Q: The target is a pyridoxamine 5'-phosphate oxidase family protein from Alcanivorax. Its site sets an alanine-rich helix beside strands bearing methionine and aromatic side chains, with charged residues nearby. How does a binder cover the nonpolar surface while accommodating the charges? The starting design is an 82-residue minibinder.

Target: MSSGNERDFVEALIRRNRYLVLSSTNGKDPWAAPLEYMADDKLNLYFFSTVDSRHACDIEMNEKVAVAIFDSDQPEYSADLSASLNGVQIEATARKVPENEYSEAIIAAIEALKPLMPPYAVYELRPRTFYLPKITKGVNVRTEVK

Starting binder: SFLYQLARLLRRRVLSHFTSMLNPDDVEEISSKFLNIMDEAEKIDEGDDPEEVERRFRRQIKATMDKVQSFVDSNMEERERQ

Predicted complex (target, then binder):
């Protein structure tokens, strides 16, 4: 599979899924949070969380995060088993988006969420590197997508 | 589209939070309003003016949430009388 096909595969995987697992740390203790996300046209990922959530606090202390996205509705059988084994692993930086950067649509969404659990904020995950699992001679190796 | 994803997220969170406070007909009406917002958000991909799609999105979100609040208020008033 050429690297162009791998990039297309990663994009398709990200765009068809709705949940990611965010791995964060305060520098010592790891944490994992399943989060519903949205993706922009550059594959930056966004989620809404309260600012006092553990992953939000971790991001404030350490912007370096990892992300896993995988098909939640995988077929029981696939001729391409590598496509159904895992998903994409992402090394990313995370930040709380400043309110002056919110689009008007995001502002409307924040207002809609206020009755549910304030205060919500928007967080951005900016991918640095994508990895796909690859079975080589029976061994699963994480391979950087070029 | 991003607006589609945003409307889909809002639908899930709003319904998940308010379902126990609303009767089934009200839940269905709110769900249908969000599904329509999602459909309209896809029209960016069909060549609609992005600024108009965004303005429509904002109006529809506000109107839908006003309706949710109206339904919640009505249910709370009824429960207080019982």

A: It approaches with its first and third helices. All the structures and binding outcomes discussed here are computed predictions, not measurements.

Q: The first step is L9T/V27I. Binder L9, in helix 1, rests against target E36, M38 and F48, while V27, in helix 2, has no stable contact. Does the pair leave predicted affinity intact?

A: Predicted affinity actually increases, and this becomes the running best. T9 keeps those neighbours and adds a hydrogen bond to target E36, while I27 stays off the interface. A hydroxyl plausibly suits that carboxylate better than leucine does, but neither substitution is tested alone.

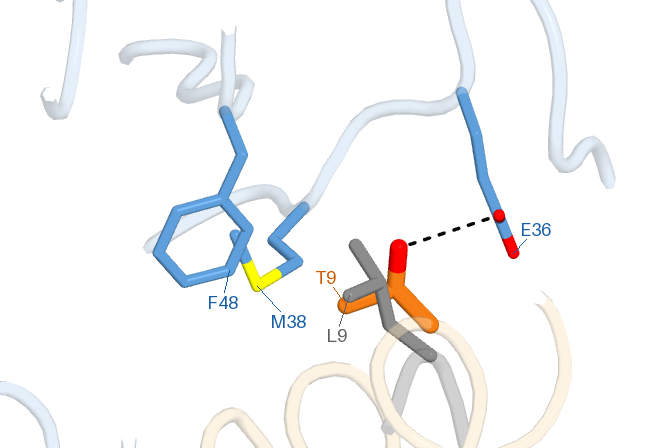
L9T beside target E36, M38 and F48, with the old side chain gray, the new one orange and target residues blue. Here and below, any dashes link polar atoms that lie close in one sampled model; only those that persist from model to model count as bonds in the text.

Q: Binder L3, in helix 1, only grazes target A105. Is the L3H variant predicted to be worse at binding than the running best?

A: No, it is predicted to be equivalent, and is not kept. Histidine grazes the same alanine, which suggests a peripheral position with room for a polar ring.

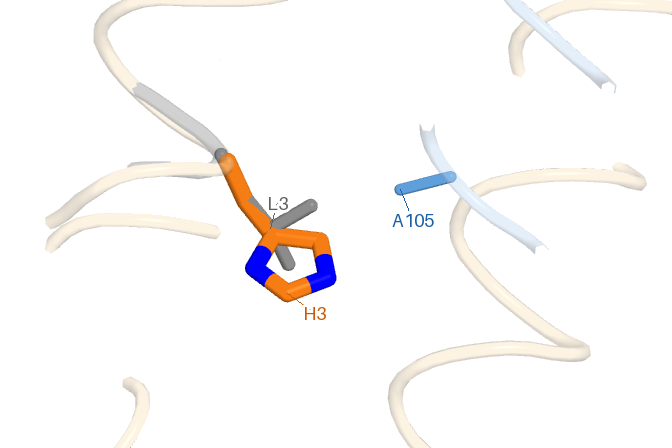
L3H with target A105.

Q: Binder L6, in helix 1, nestles among target M38, F48, A105, I106 and A109. Does L6N hurt or help modelled binding?

A: Neither, so the running best stands. Asparagine still touches target M38 and hydrogen-bonds to the backbone of A105, while binder T9 loses its bond to target E36. The new bond may offset what is lost.

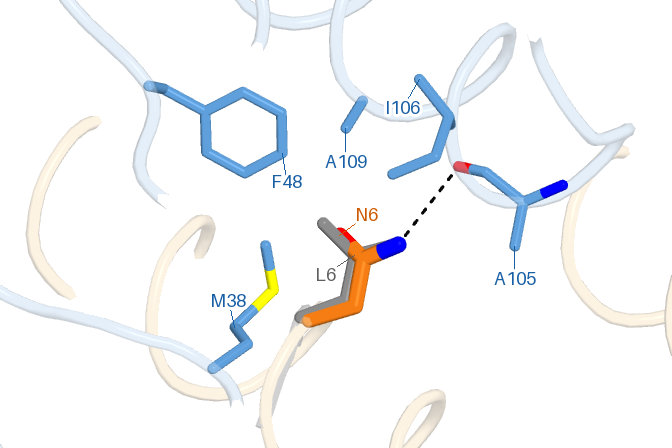
L6N among target M38, F48, A105, I106 and A109.

Q: Binder V72, in helix 3, has no lasting contact with the target. Would V72I be expected to bind less well than the running best?

A: No, comparable binding is expected, and valine stays. Isoleucine finds no partner either, so the extra carbon probably adds nothing to the interface.

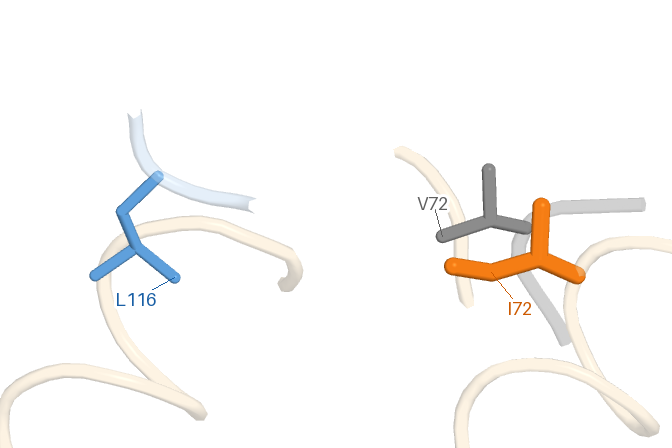
V72I with target L116.

Q: Binder I61, in helix 3, just brushes target A108 and A112. Is the I61S variant predicted to bind any differently?

A: Yes, far more weakly in the prediction, so it is dropped. Serine makes no stable contact, and binder T9 loses its bond to target E36. Such light contact hardly explains so large a loss; perhaps isoleucine also supports the binder's own helical packing.

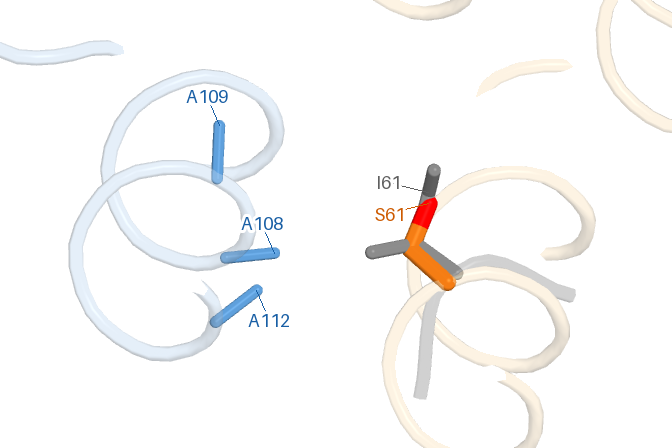
I61S with target A108, A109 and A112.

Q: Binder F57, in helix 3, lies against target A105. Does F57L leave computed affinity intact?

A: No, predicted affinity drops, and F57 stays. Leucine loses hold of the target and the binder shifts. Binder L10 gains target F48 and H17 bonds to target Y120, but binder L6 leaves target A105 and A109. The larger ring may help set how the helices sit.

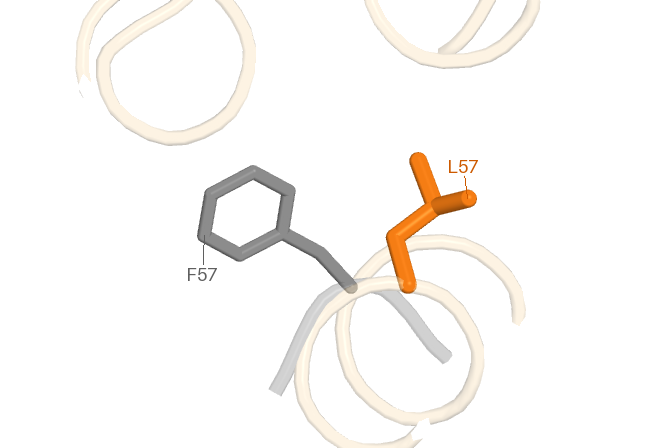
F57L, with the old binder laid onto the new pose.

Q: Back at binder L6, with its contacts to target M38, F48, A105, I106 and A109, is L6I modelled as worse at binding than the running best?

A: No, it is predicted to be better, and joins L9T/V27I in the running best. Isoleucine touches just target M38 and A105, while binder L10 gains target A112. Branching near the backbone may seat the helix better, though the contacts alone don't explain the gain. As with asparagine, leucine's wide reach seems dispensable.

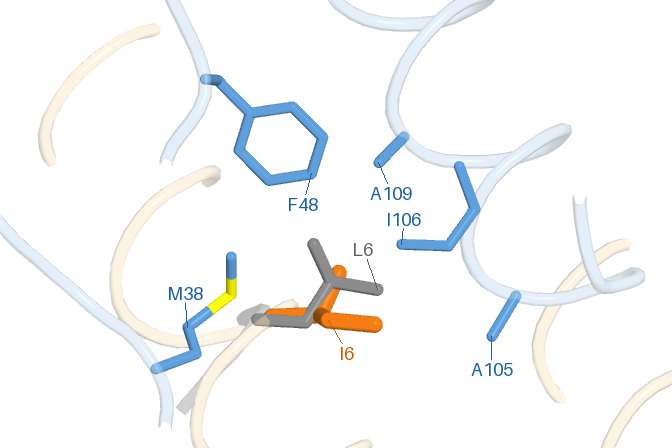
L6I among target M38, F48, A105, I106 and A109.

Q: Binder H17, in helix 1, leans on L116 in a target loop. Does H17L hurt or help?

A: It hurts predicted binding and is set aside. Leucine touches the same residue, so the contacts offer no explanation. A flat ring may fit there better than a branched chain.

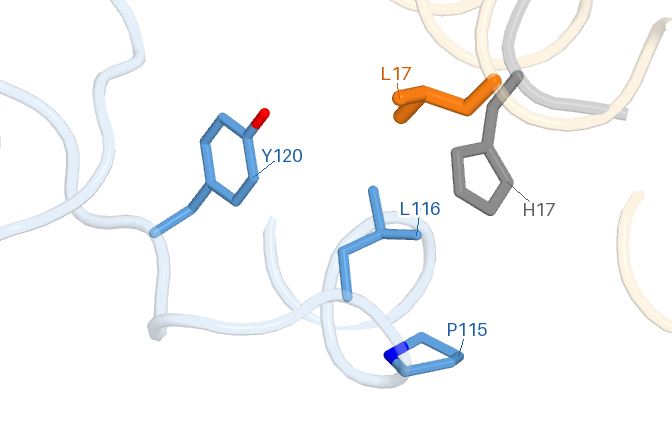
H17L with target P115, L116 and Y120.

Q: Binder R55, in helix 3, has no regular partner on the target. Is weaker binding expected from R55M?

A: No, comparable binding is predicted, and it is not adopted. Methionine reaches target E104, and binder R12 bonds to target Y19. A nonpolar touch on a charged residue is probably worth little.

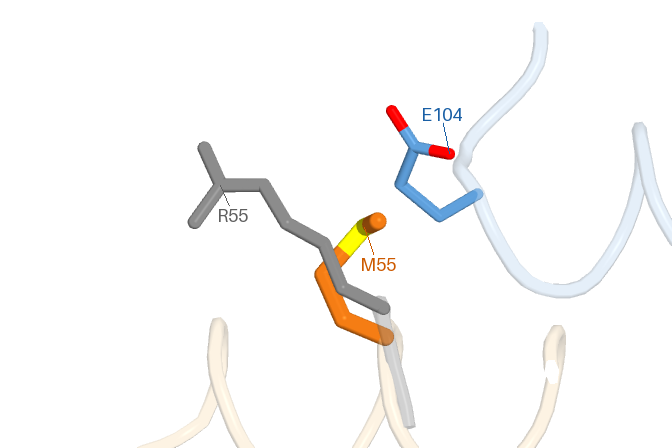
R55M with target E104.

Q: Next is R8L/T9K, in helix 1. Binder R8 lies against the like-charged target R18, while T9 bonds to target E36 and touches F48. Is this variant predicted to bind any differently?

A: Yes, it is predicted to bind far more weakly, and is discarded. L8 has no stable contact, K9 keeps target F48 without the E36 bond, and binder I6 loses target M38. Any relief of charge repulsion seems outweighed, perhaps by crowding lysine into a partly nonpolar spot, but either substitution could be responsible.

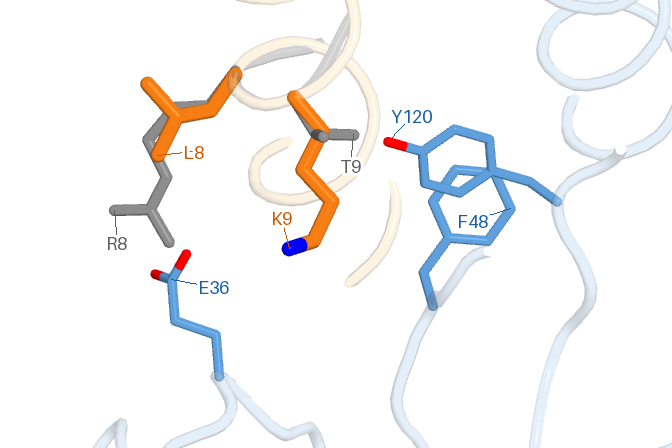
R8L/T9K with target E36, F48 and Y120, the old binder laid onto the new pose.

Q: Binder L10, in helix 1, sits against A109, A112 and L113 of the target helix. Does L10E leave modelled affinity intact?

A: No, computed affinity drops steeply, so leucine stays. Glutamate retains only A109 of the three. Binder I6 loses target A105 and T9 loses its bond to target E36, which now pairs with binder R8. The likely cost is stripping water from a carboxylate against a surface that offers it no partner.

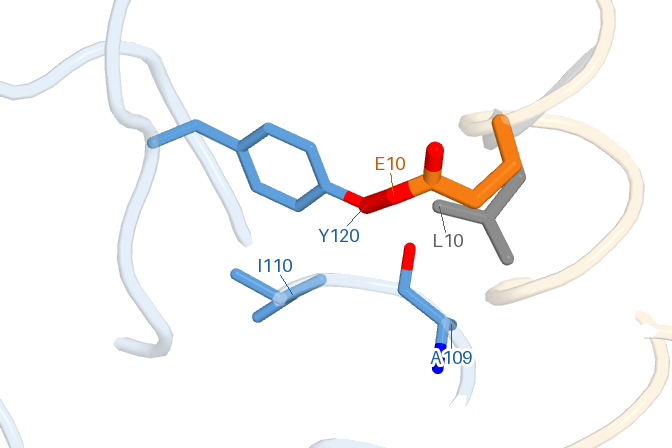
L10E with target A109, I110 and Y120, the old binder laid onto the new pose.

Q: In the running best, binder I61 now rests on target A108. Is I61P expected to be worse at binding?

A: Yes, it is predicted to be far worse, and is rejected. The variant cannot be placed reliably on the target, so its contacts are unknown. Proline lacks the backbone NH needed within a helix and may distort helix 3.

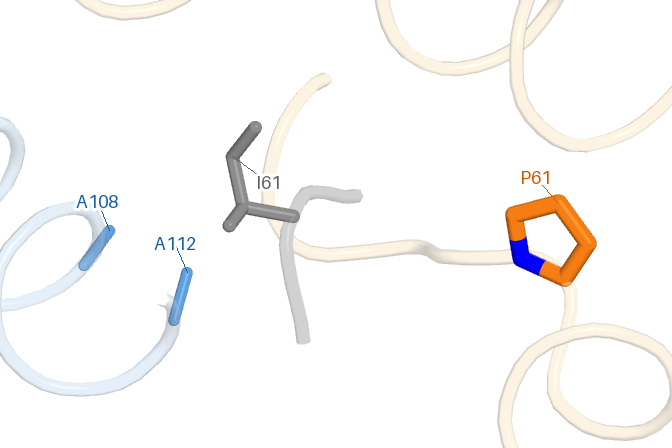
I61P with target A108 and A112, the variant laid onto the earlier design's pose.

Q: Binder E54, in helix 3, touches target E104 and hydrogen-bonds to the backbone of E104 and A105. Does E54L hurt or help?

A: It hurts in the prediction, and E54 remains. Leucine touches both residues but cannot make those bonds, and binder T9 loses its bond to target E36. The carboxylate probably caps the start of the target helix, where backbone NH groups lack partners.

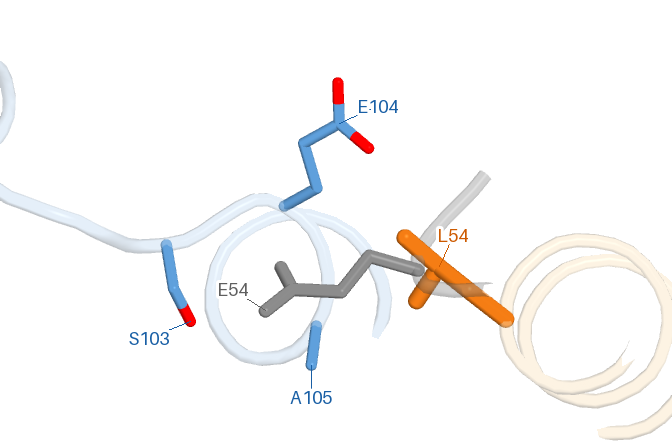
E54L with target S103, E104 and A105.

Q: Binder R12, in helix 1, forms a salt bridge with target E36 close to target R18, and binder F57 covers target A105 and A108. Would R12V/F57Y be expected to bind less well?

A: Yes, much weaker binding is predicted, and neither is kept. Valine merely skims target R18 and E36, and tyrosine holds only target A105. Binder R58 also loses its salt bridge to target E104. Lost charge pairing and the added hydroxyl are both plausible causes, and this step cannot separate them.

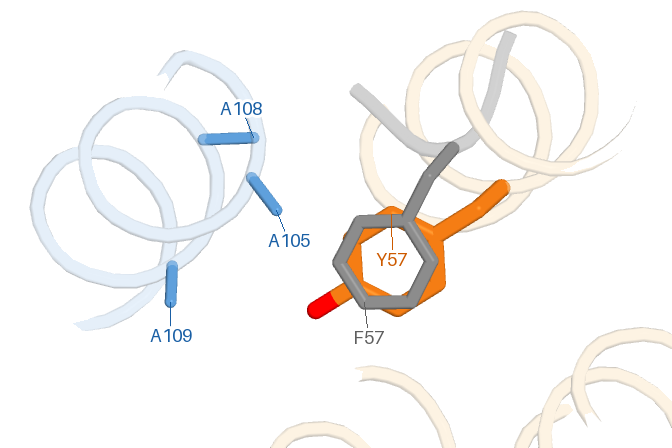
F57Y with target A105, A108 and A109.

Q: R12N/E54D changes that same arginine bridging to target E36, plus the glutamate bonded to the target's E104 and A105 backbone. Is it predicted to bind any differently?

A: Yes, more weakly as modelled, so the running best holds. N12 hydrogen-bonds to target E36 in place of the salt bridge. D54 loses the backbone bonds and sits near the like charge of target E104. Aspartate may be too short to cap the helix, though its share of the loss is unknown.

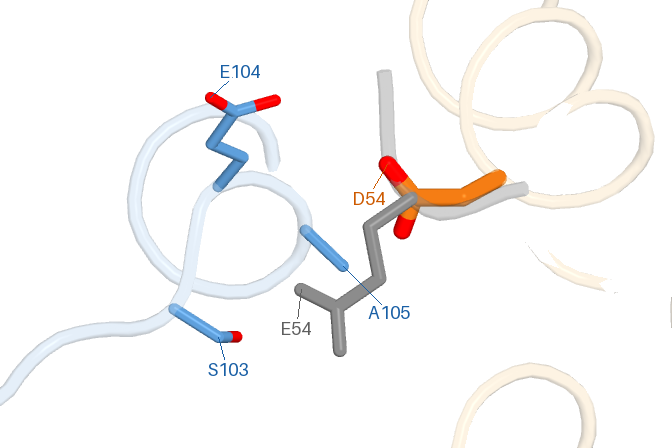
E54D with target S103, E104 and A105.

Q: Returning to binder H17, against target L116, does H17F leave computed affinity intact?

A: Yes, predicted affinity is intact, though without a gain histidine stays. Phenylalanine meets the same residue. Since leucine fares worse here, ring shape seems to matter more than hydrophobicity.

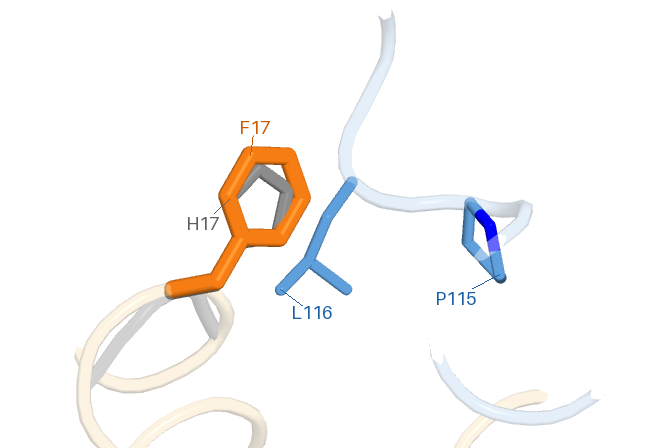
H17F with target P115 and L116.

Q: In helix 1, binder L3 lightly touches target A105, and F18 brushes target P115 and L116. Is L3A/F18M modelled as worse at binding than the running best?

A: Yes, far worse by prediction, and it is not carried forward. A3 has no stable contact, M18 settles against target L116, and binder E54 loses its bond to the backbone of target A105. These modest changes don't readily explain the size of the loss. One or both original residues may brace the binder's fold.

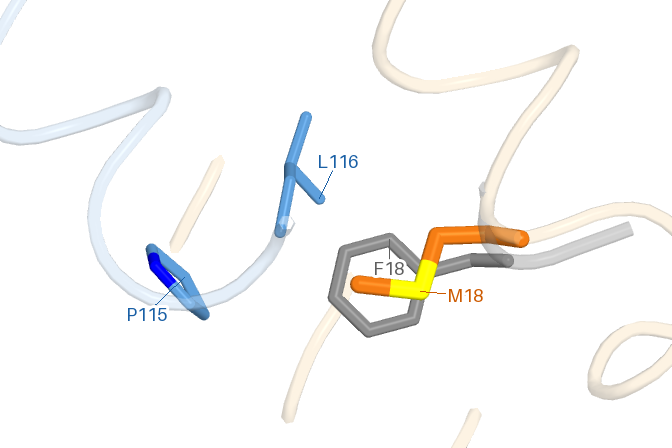
F18M with target P115 and L116.

Q: With binder I61 resting on target A108, would I61R be expected to bind less well?

A: Yes, far weaker binding is predicted, and isoleucine stays. No dependable bound arrangement emerges. A long, charged chain is probably hard to house against alanine. Together with serine and proline, this suggests that the position needs nonpolar bulk compatible with a helix.

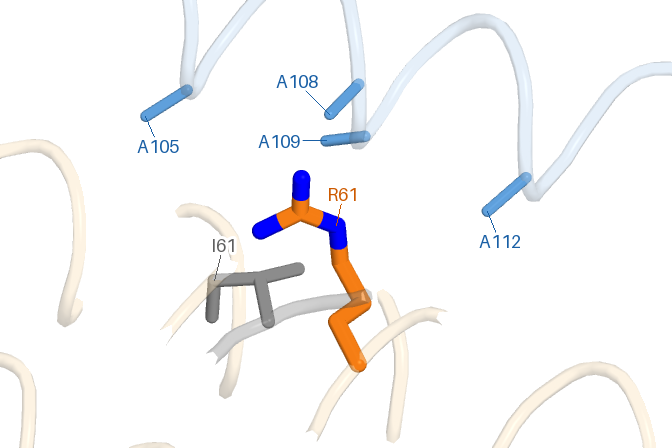
I61R with target A105, A108, A109 and A112.

Q: In helix 3, binder F57 covers target A105 and A108, and M65 lies on target A112. Does F57H/M65Y hurt or help?

A: It greatly hurts predicted binding and is not kept. H57 has no stable contact, although Y65 touches target A112 and P115. The lost contact at binder position 57 echoes F57L, but the bulky tyrosine may contribute too.

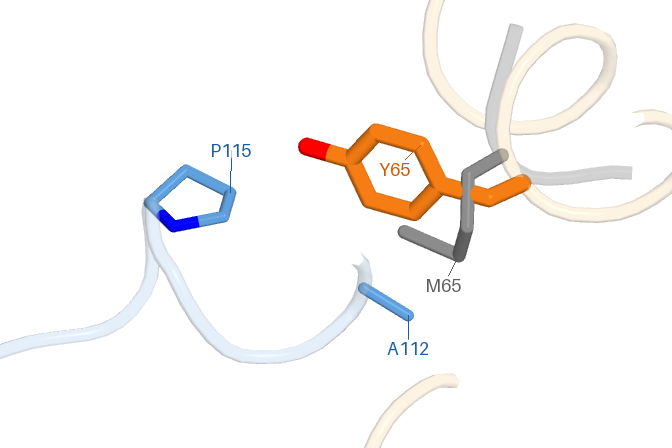
M65Y with target A112 and P115.

Q: Which design comes out best overall?

A: The one carrying L6I/L9T/V27I. It is predicted to bind far better than the start, with a confidently modelled interface.

Final binder: SFLYQIARTLRRRVLSHFTSMLNPDDIEEISSKFLNIMDEAEKIDEGDDPEEVERRFRRQIKATMDKVQSFVDSNMEERERQ

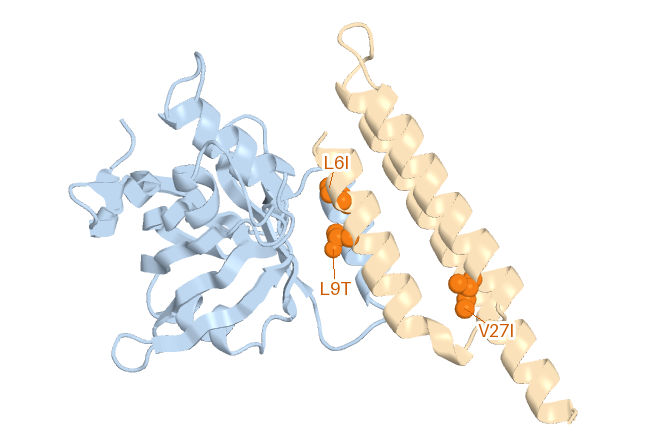
The whole final complex, with the target pale blue, the binder pale orange and side chains that differ from the start as orange spheres.

Q: What does this target want from a binder?

A: The predictions favor nonpolar cover for the target helix, flanked by polar partners. In binder helix 1, that means isoleucine at 6 against target M38 and A105, leucine at 10 against target A109, A112 and L113, and a flat ring at 17 beside target L116. Binder T9 and R12 offer target E36 a hydroxyl and a positive charge, though the evidence for both comes from paired substitutions. Binder F2 and Q5 meet target M38 and A39 but are untested.

In binder helix 3, the predictions favor phenylalanine at 57 and isoleucine at 61 over the target's alanines, and glutamate at 54 to reach the backbone of target E104 and A105. Binder R58, also untested, pairs with target E104 and E111.

They disfavor glutamate at binder position 10, leucine at 17, 54 or 57, and a small polar, charged or helix-breaking residue at 61. They also caution against judging a side chain by how much it touches: I6 does better with fewer neighbours, while every replacement tried for the lightly engaged I61 is costly.